The starting design is a 123-residue nanobody modelled against a PqqD family protein from Clostridium perfringens, where it sits on a largely helical surface.

Target sequence: MVVSKNIYYRFESEINNGTLYIFDIIKQKIIKSNYFSYLIISNIDKNKSYSEIIAIISEVFKDYSKNEIEGLLNQGIEYLKKYEVLE

Starting nanobody: QLQLQESGPGLVKPSETLSLTCTVSGGSIFSADYGWGWIRQPPGKGLEWIGDIFVSGFADYNPSLENRVTISVDTSKNQFSLKLSSVTAADTAVYYCARFLYKLGRLVRLSVRGQGTLVTVSS

Predicted starting complex, target first:
């Protein structure tokens, strides 16, 4: 599971308390999201394992249970696959 | 017991941005199983799905509206919002915030709906 070569993304910490921009150069589309989703895509791009990504996100979002974070990670991965951001 | 309450202006001028907020009470917005979103009903017409967002920050929109709509979530306020830009008279409708139940990435049902708020687009 890897980030597609057609995808560029950038995180802007100064916009709306952190905004993720995902740009598909083939479809000419932009997806806007947040810091949580940035932690998903960036750590996939760094070749982190599923369990490593859970641990990283859990350290940042300490008020949420592991099950909640795992559920949101699974939902985010399915979203990114649906829009061909992940291959 | 979870309740949704719309808030925002009931009158918007043409070409401006329609902006609504939904406040979630009796439960937390933070969930992996639910999308948080908006539907609308123009006078005398059926319901139209606008879009929804997961607290992960990922949103889906009705393709007919996607270039004008933004849905956002603010977990710290237990709220989510709608912005619809460049409105015309065709955007006059009752707007409802809603919680949508998902299983395996598929929408199963509208789980909770707000009372609705009429937004009129007029000079």
């Amino acid at each position: 599971m890897v980030v597609s070569k057609n995808i560029y993304y950038r995180f802007e910490s100064e916009i709306n308390n952190g905004t993720l921009y995902i740009f598909d150069i083939i479809k000419q589309k932009i997806i806007k999201s947040n810091y949580f989703s940035y932690l998903i895509i960036s750590n996939i791009d760094k070749n982190k394992s599923y369990s490593e990504i859970i641990a990283i996100i859990s350290e940042v979002f300490k008020d949420y249970s592991k099950n909640e974070i795992e559920g949101l990670l699974n939902q985010g991965i399915e979203y990114l696959k649906k829009y061909e951001v992940l291959e | 017991q979870l309740q949704l309450q719309e808030s925002g202006p009931g009158l918007v001028k043409p070409s401006e941005t329609l902006s609504l907020t939904c406040t979630v009470s009796g439960g937390s917005i933070f969930s992996a199983d639910y999308g948080w979103g908006w539907i609308r009903q123009p006078p005398g017409k059926g319901l139209e799905w606008i879009g929804d967002i997961f607290v992960s920050g990922f949103a889906d929109y009705n393709p007919s509206l996607e270039n004008r709509v933004t849905i956002s979530v603010d977990t710290s306020k237990n709220q989510f919002s709608l912005k619809l830009s460049s409105v015309t008279a065709a955007d006059t409708a009752v707007y409802y915030c809603a919680r949508f139940l998902y299983k395996l990435g598929r929408l199963v049902r509208l789980s909770v709906r707000g009372q609705g708020t009429l937004v009129t687009v007029s000079s």

All structures and binding effects here are predicted by computation, and none has been measured. Numbering runs sequentially along each chain, without an antibody scheme.

In the binder's CDR1, Phe30 and Ala32 lie around target Leu72. In CDR2, Ser56 hydrogen-bonds to target Gln75, Phe58 rests against target Tyr79 and Leu80, and Asp60 pairs with target Lys82. Framework Glu66 forms a salt bridge with target Lys29. Each mutant below is built on and compared with the template, the best binder so far.

## F54L, S56T and G57K

Binder Phe54 and Ser56 both meet target Gln75, and Gly57 has a backbone hydrogen bond with target Ser33. Before F54L, S56T and G57K go on an order sheet, do they hurt binding?

Yes, predicted binding suffers badly, and no reliable complex emerges. Lysine may crowd the place glycine occupied, but the three substitutions cannot be judged separately here.

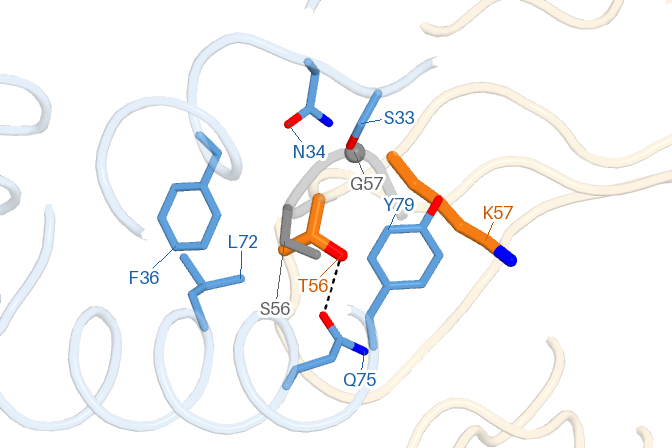
S56T and G57K near target Ser33, Phe36 and Gln75, with old side chains gray, new ones orange and target residues blue. Each close-up shows one of several predicted models, with close polar atoms joined by dashes; a bond that most other predictions lack is treated as absent in the text.

## S56Y, A59F and D60M

Binder Ser56 lies against target Phe36 and Leu72, Ala59 has a backbone hydrogen bond with target Tyr79, and Asp60 pairs with target Lys82. Would S56Y, A59F and D60M be a step backward?

Yes, modelled binding worsens greatly, leaving the binder's placement uncertain. The added rings may not fit, and methionine cannot keep the salt bridge.

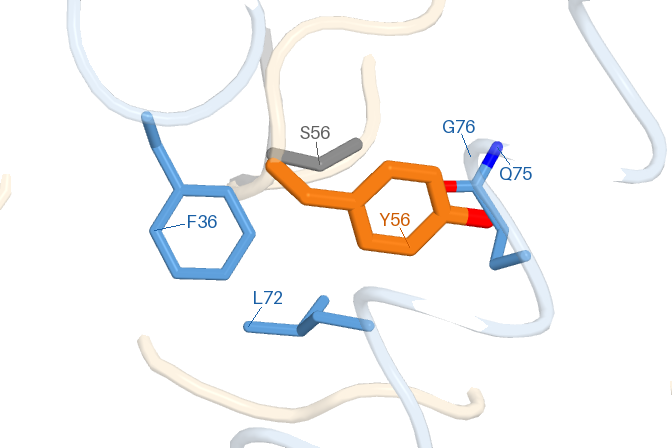
S56Y laid onto the template's pose, beside target Phe36, Leu72 and Gln75.

## F54N, S56T and G105H

Binder Phe54 and Ser56 contact target Gln75, while Gly105 in CDR3 has no regular partner. Would you expect F54N, S56T and G105H to loosen the binder's hold?

No, they tighten the predicted hold, and this mutant becomes the template. The binder shifts: Thr56 makes backbone hydrogen bonds with target Ser33, Asn34 and Ser37, Asn54 hydrogen-bonds to target Tyr83, and His105 reaches target Glu78 and Lys82. Binder Phe30 also gains target Phe36 and Phe61. The new seating probably explains the gain, though no single substitution can claim it.

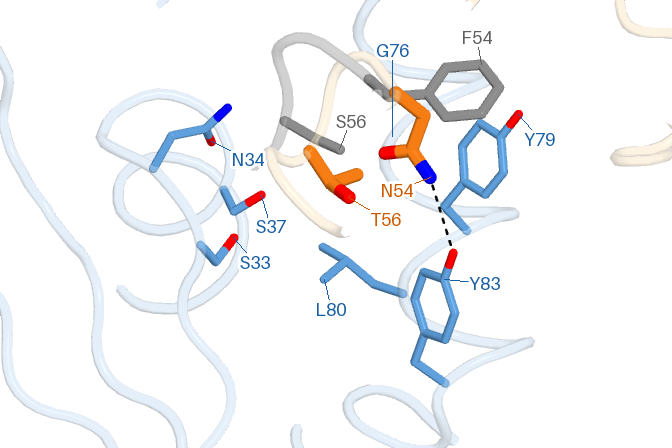
S56T and F54N near target Ser33, Ser37 and Tyr83, with the old binder laid onto the new pose.

## F30S and H105G

Binder Phe30 now nestles among target Phe36, Phe61, Tyr64 and Leu72, and His105 touches target Glu78 and Lys82. Could F30S with H105G weaken the interaction?

Yes, it is predicted to weaken severely, with no dependable pose. Both substitutions remove a ring, probably leaving too little to cover either patch.

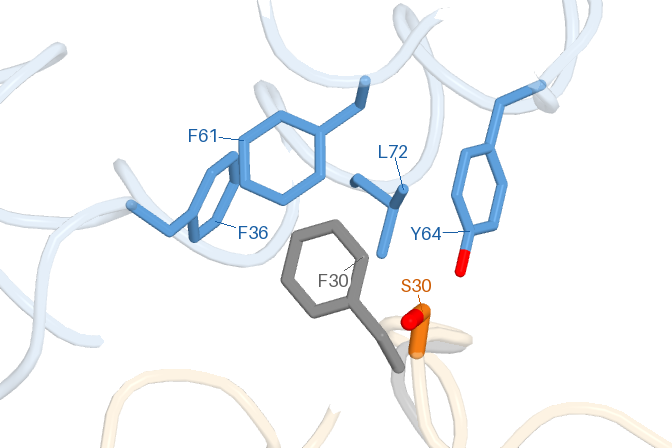
F30S laid onto the template's pose, among target Phe36, Phe61, Tyr64 and Leu72.

## F30Y

F30Y adds a hydroxyl to the binder ring that contacts target Phe36, Phe61, Tyr64 and Leu72. Does this mutant gain or lose affinity?

It loses a great deal of predicted affinity and cannot be placed with confidence. This mostly nonpolar pocket may offer the hydroxyl neither room nor a hydrogen-bond partner.

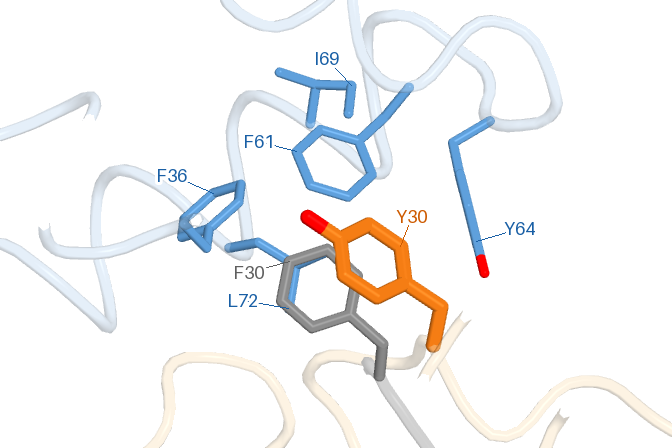
F30Y among target Phe36, Phe61, Tyr64, Ile69 and Leu72.

## N54T

Binder Asn54 leans on target Tyr79 and hydrogen-bonds to target Tyr83. Would N54T disrupt binding?

No, it greatly enhances computed binding and joins the template. Thr54 gives up the Tyr83 bond and lies against target Gln75 and Tyr79, while binder Phe30 adds target Glu68 and Ile69. Threonine's compact, branched shape seems to suit the helix face, outweighing hydrogen bonds lost here and elsewhere.

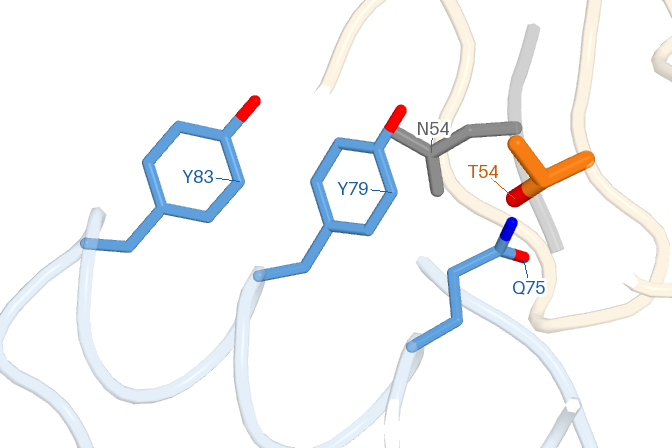
N54T beside target Gln75, Tyr79 and Tyr83.

## G57D

Binder Gly57 only grazes target Lys32, Ser33 and Asn34. Before G57D is ordered, does it hurt binding?

Yes, predicted binding suffers heavily, and the pose is unresolved. Despite the nearby target lysine, an acid brings no benefit, perhaps because the loop needs glycine's small size or flexibility.

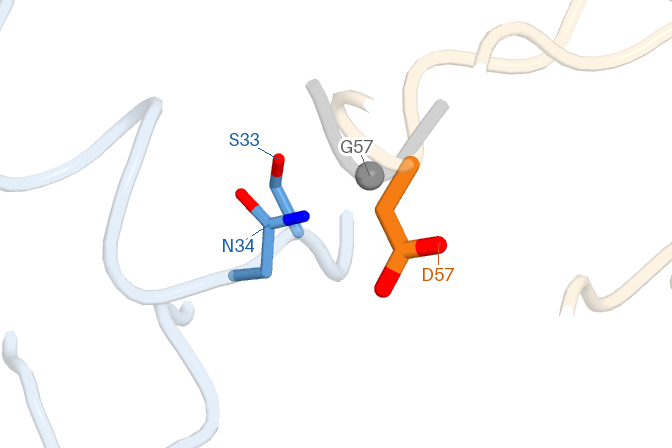
G57D next to target Ser33 and Asn34.

## F58H

Binder Phe58 contacts target Ser33, Ser37, Tyr79, Leu80 and Tyr83. Would F58H be a step backward?

Yes, a long one: modelled binding worsens and no trustworthy arrangement remains. Histidine keeps a ring, but is probably too small and polar to replace phenylalanine against the leucine and tyrosines.

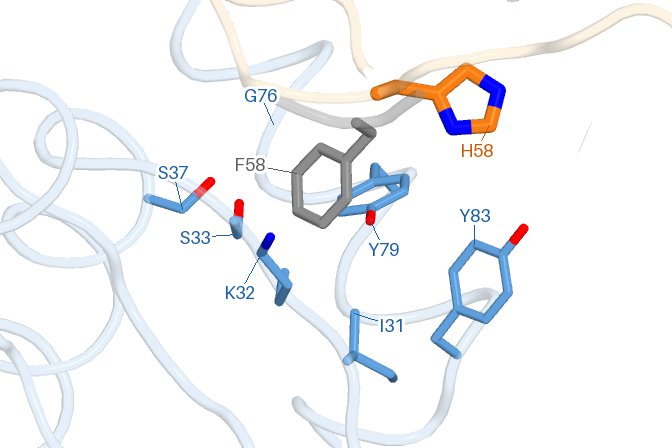
F58H among target Ser33, Ser37, Tyr79 and Tyr83.

## A32M and T56H

Binder Ala32 sits against target Gly71 and Leu72, and Thr56 against target Phe36, Leu72 and Gly76. Would you expect A32M with T56H to loosen the hold?

Yes, the predicted hold loosens drastically, with no clear binding mode. Both positions face helix glycines, where the close approach may leave little room for longer side chains.

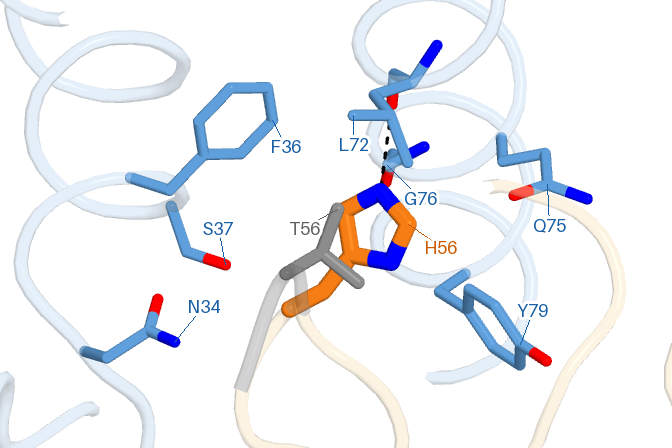
T56H near target Phe36, Leu72 and Gly76.

## V55E

Binder Val55 touches target Leu72 and has a backbone hydrogen bond with target Asn34. Could V55E weaken the interaction?

Yes, it is expected to weaken sharply, and the complex cannot be modelled reliably. A charge beside leucine would presumably shed water without finding a compensating partner.

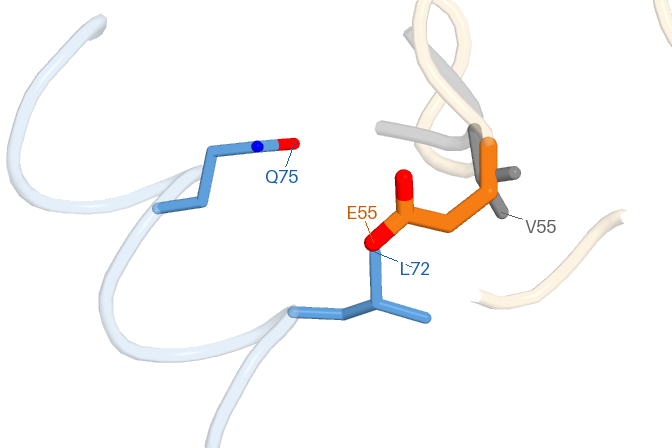
V55E laid onto the template's pose, near target Leu72 and Gln75.

## S31G, V55L and T56I

Binder Ser31 brushes target Leu72, Val55 rests on it, and Thr56 hydrogen-bonds to target Gln75. Does the mutant with S31G, V55L and T56I gain or lose affinity?

It loses much predicted affinity. Leu55 keeps valine's contacts, but Ile56 has no hydroxyl to offer target Gln75, which also loses its backbone hydrogen bond with binder Ala32 and its contact with binder Thr54. That unravelling may be the cause, although glycine could also slacken CDR1.

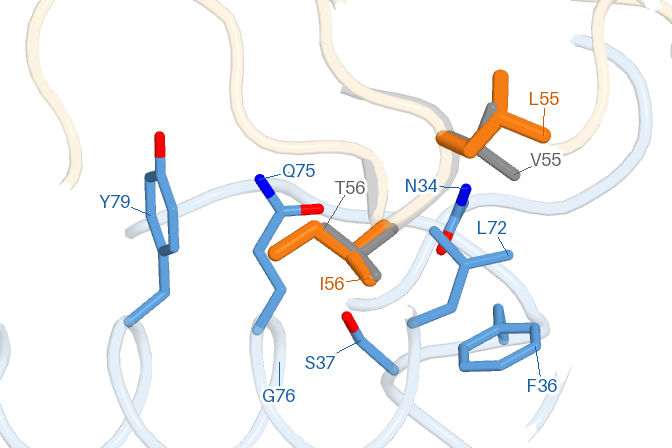
T56I and V55L near target Asn34, Leu72 and Gln75.

## Y102R and H105G

In the binder's CDR3, Tyr102 covers target Gln75 and Tyr79, and His105 hydrogen-bonds to target Glu78. Would Y102R with H105G disrupt binding?

Yes, computed binding declines. Arg102 and Gly105 only skim the surface around target Tyr79, suggesting that CDR3's packing against this helix is useful.

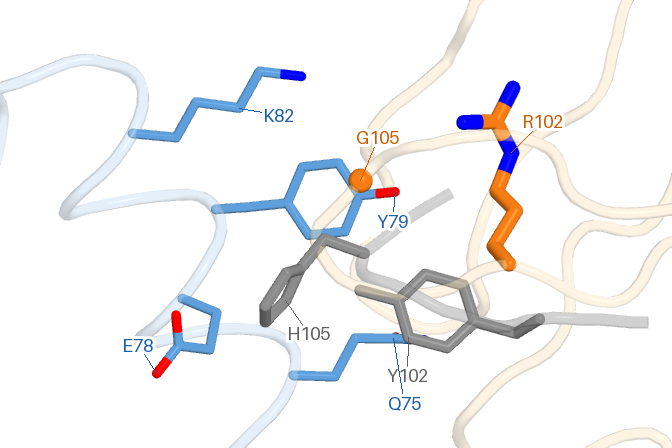
H105G and Y102R beside target Gln75, Glu78, Tyr79 and Lys82.

## A32L, G57S and Y102T

Binder Ala32 adjoins target Gly71 and Leu72, Gly57 passes close to target Ser33, and Tyr102 lies over target Gln75 and Tyr79. Before anyone orders A32L, G57S and Y102T, do they hurt binding?

Yes, predicted binding suffers greatly, and no convincing pose appears. Crowding at binder positions 32 and 57 and the lost ring at 102 are all plausible causes.

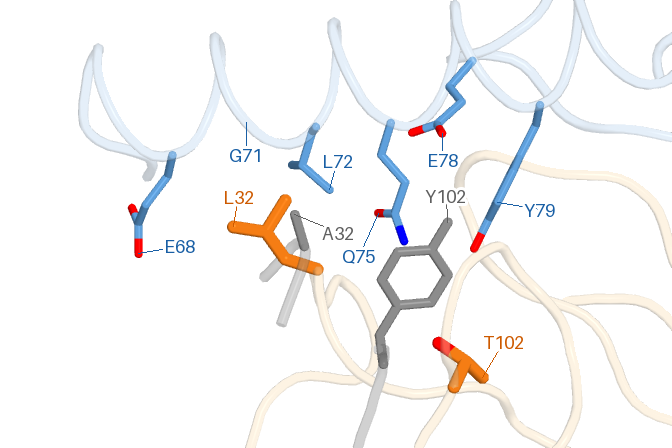
A32L and Y102T along target Gly71, Leu72, Gln75 and Tyr79.

## F30L

Binder Phe30 is surrounded by target Phe36, Phe61, Tyr64, Glu68, Ile69 and Leu72. Would F30L be a step backward?

Yes, modelled binding becomes far worse. Leu30 retains only target Tyr64 and Glu68. Being hydrophobic is apparently insufficient, and the pocket seems to need phenylalanine's reach and flat face.

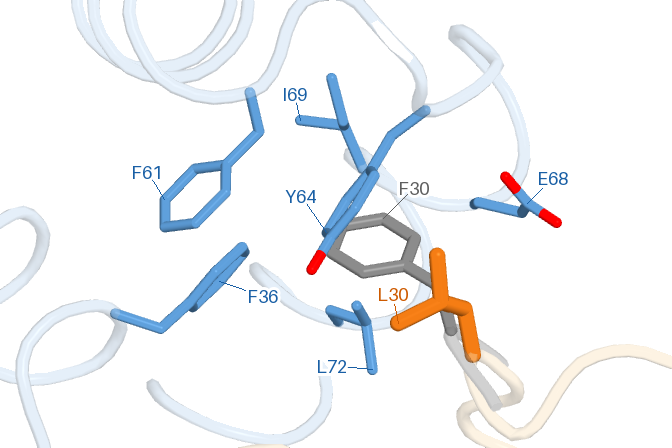
F30L among target Phe36, Phe61, Tyr64 and Glu68.

## F30D and F58Y

Binder Phe30 occupies the pocket by target Phe36 and Phe61, while Phe58 meets target Tyr79, Leu80 and Tyr83. Would you expect F30D with F58Y to loosen the hold?

Yes, the predicted hold loosens severely, and the binder's position is in doubt. A charge in the nonpolar pocket could explain this alone, so the effect of F58Y remains unknown.

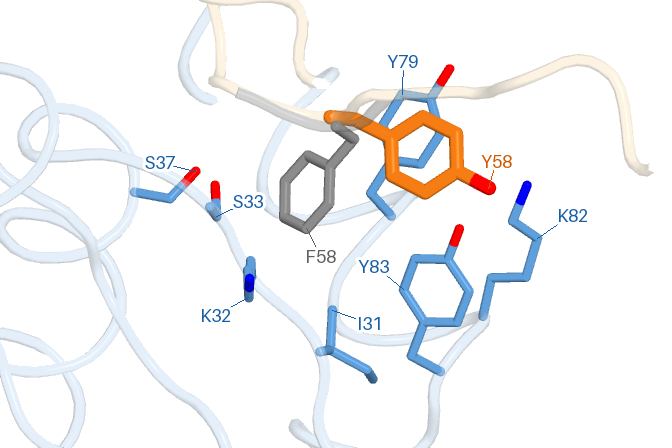
F58Y laid onto the template's pose, near target Ser33, Tyr79 and Tyr83.

## T54N, V55H and T56I

Binder Thr54 touches target Gln75 and Tyr79, Val55 meets target Leu72, and Thr56 hydrogen-bonds to target Gln75. Could T54N, V55H and T56I weaken the interaction?

Yes, it is predicted to weaken. His55 and Ile56 both contact target Phe36 and Tyr79, but the Gln75 bond disappears and binder Phe30 loses target Glu68 and Ile69. Reversing the favorable N54T probably contributes, which makes the other substitutions hard to judge.

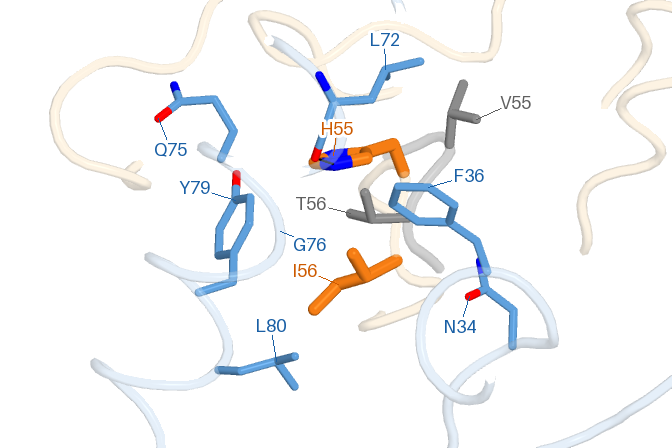
T56I and V55H near target Phe36, Leu72, Gln75 and Tyr79.

## D60E and Y102R

Binder Asp60 has no lasting contact in this template, while Tyr102 rests on target Gln75 and Tyr79. Does the mutant with D60E and Y102R gain or lose affinity?

It loses predicted affinity, even though Glu60 forms a salt bridge with target Lys82 and Arg102 hydrogen-bonds to target Tyr79. Such polar links compete with water and may not repay the lost aromatic packing.

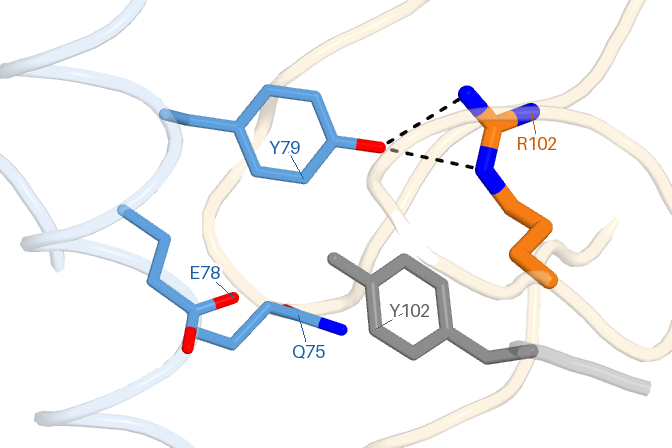
Y102R beside target Gln75, Glu78 and Tyr79.

## G57S and F58V

Binder Gly57 lightly contacts target Lys32 through Asn34, and Phe58 spans from target Ser33 to Tyr83. Would G57S with F58V disrupt binding?

Yes, computed binding is badly disrupted, with no credible complex. Valine probably cannot fill the ring's space, and serine may constrain the loop.

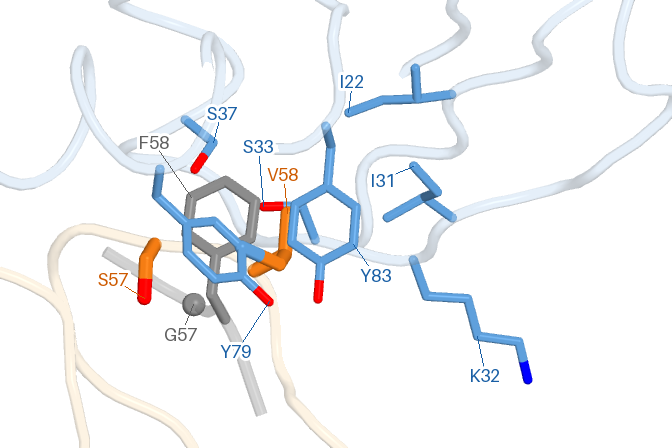
F58V and G57S near target Ile31, Ser33, Tyr79 and Tyr83.

## V55I and H105V

Binder Val55 leans on target Leu72, and His105 hydrogen-bonds to target Glu78. Before V55I and H105V go on an order sheet, do they hurt binding?

No, they help predicted binding, and both are kept. Ile55 preserves valine's contacts, and Val105 lies against target Glu78 and Tyr79. Neighboring binder Leu104 gains a backbone hydrogen bond with target Gln75 and contact with Glu78. A closer CDR3 fit may be responsible, though neither substitution is tested alone.

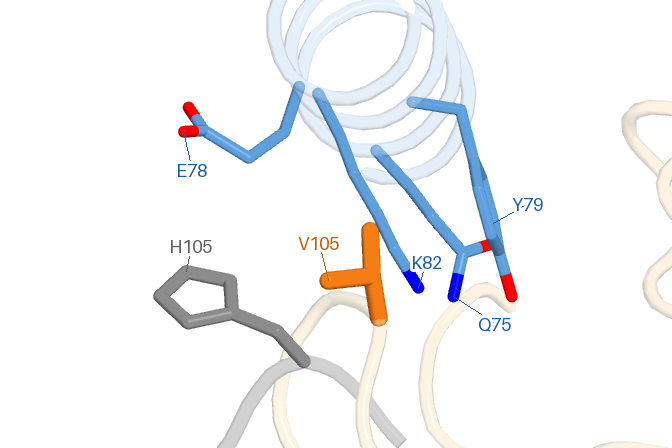
H105V beside target Gln75, Glu78, Tyr79 and Lys82.

## What the target favors

That last mutant ranks best, with predicted binding far above the start, from which it differs by F54T, V55I, S56T and G105V.

Final nanobody: QLQLQESGPGLVKPSETLSLTCTVSGGSIFSADYGWGWIRQPPGKGLEWIGDITITGFADYNPSLENRVTISVDTSKNQFSLKLSSVTAADTAVYYCARFLYKLVRLVRLSVRGQGTLVTVSS

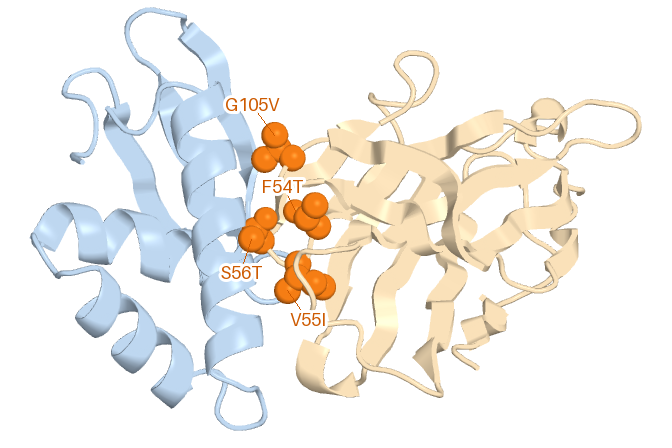
The final complex, with the target pale blue, the binder pale orange and side chains that differ from the start as orange spheres.

The predictions favor two phenylalanine anchors on the binder. Phe30 fills the pocket around target Phe36, Phe61 and Leu72, and Phe58 lies against target Ile31, Tyr79, Leu80 and Tyr83. Even tyrosine or leucine at 30, or histidine at 58, fares much worse.

Between the anchors, they favor compact binder side chains along the target helix bearing Gln75: alanine at 32, threonine at 54 and 56, and isoleucine or valine at 55. Of these, Thr54 has the most direct support. In CDR3, they favor keeping Tyr102, with Leu104 and Val105 against target Glu78, though this evidence comes from combined substitutions.

They disfavor acids at binder positions 55 and 57, and every mutant that replaces Gly57, enlarges Ala32 or puts a ring at 56 ranks far lower. On this surface, the models suggest keeping close packing and avoiding trades of it for extra polar contacts.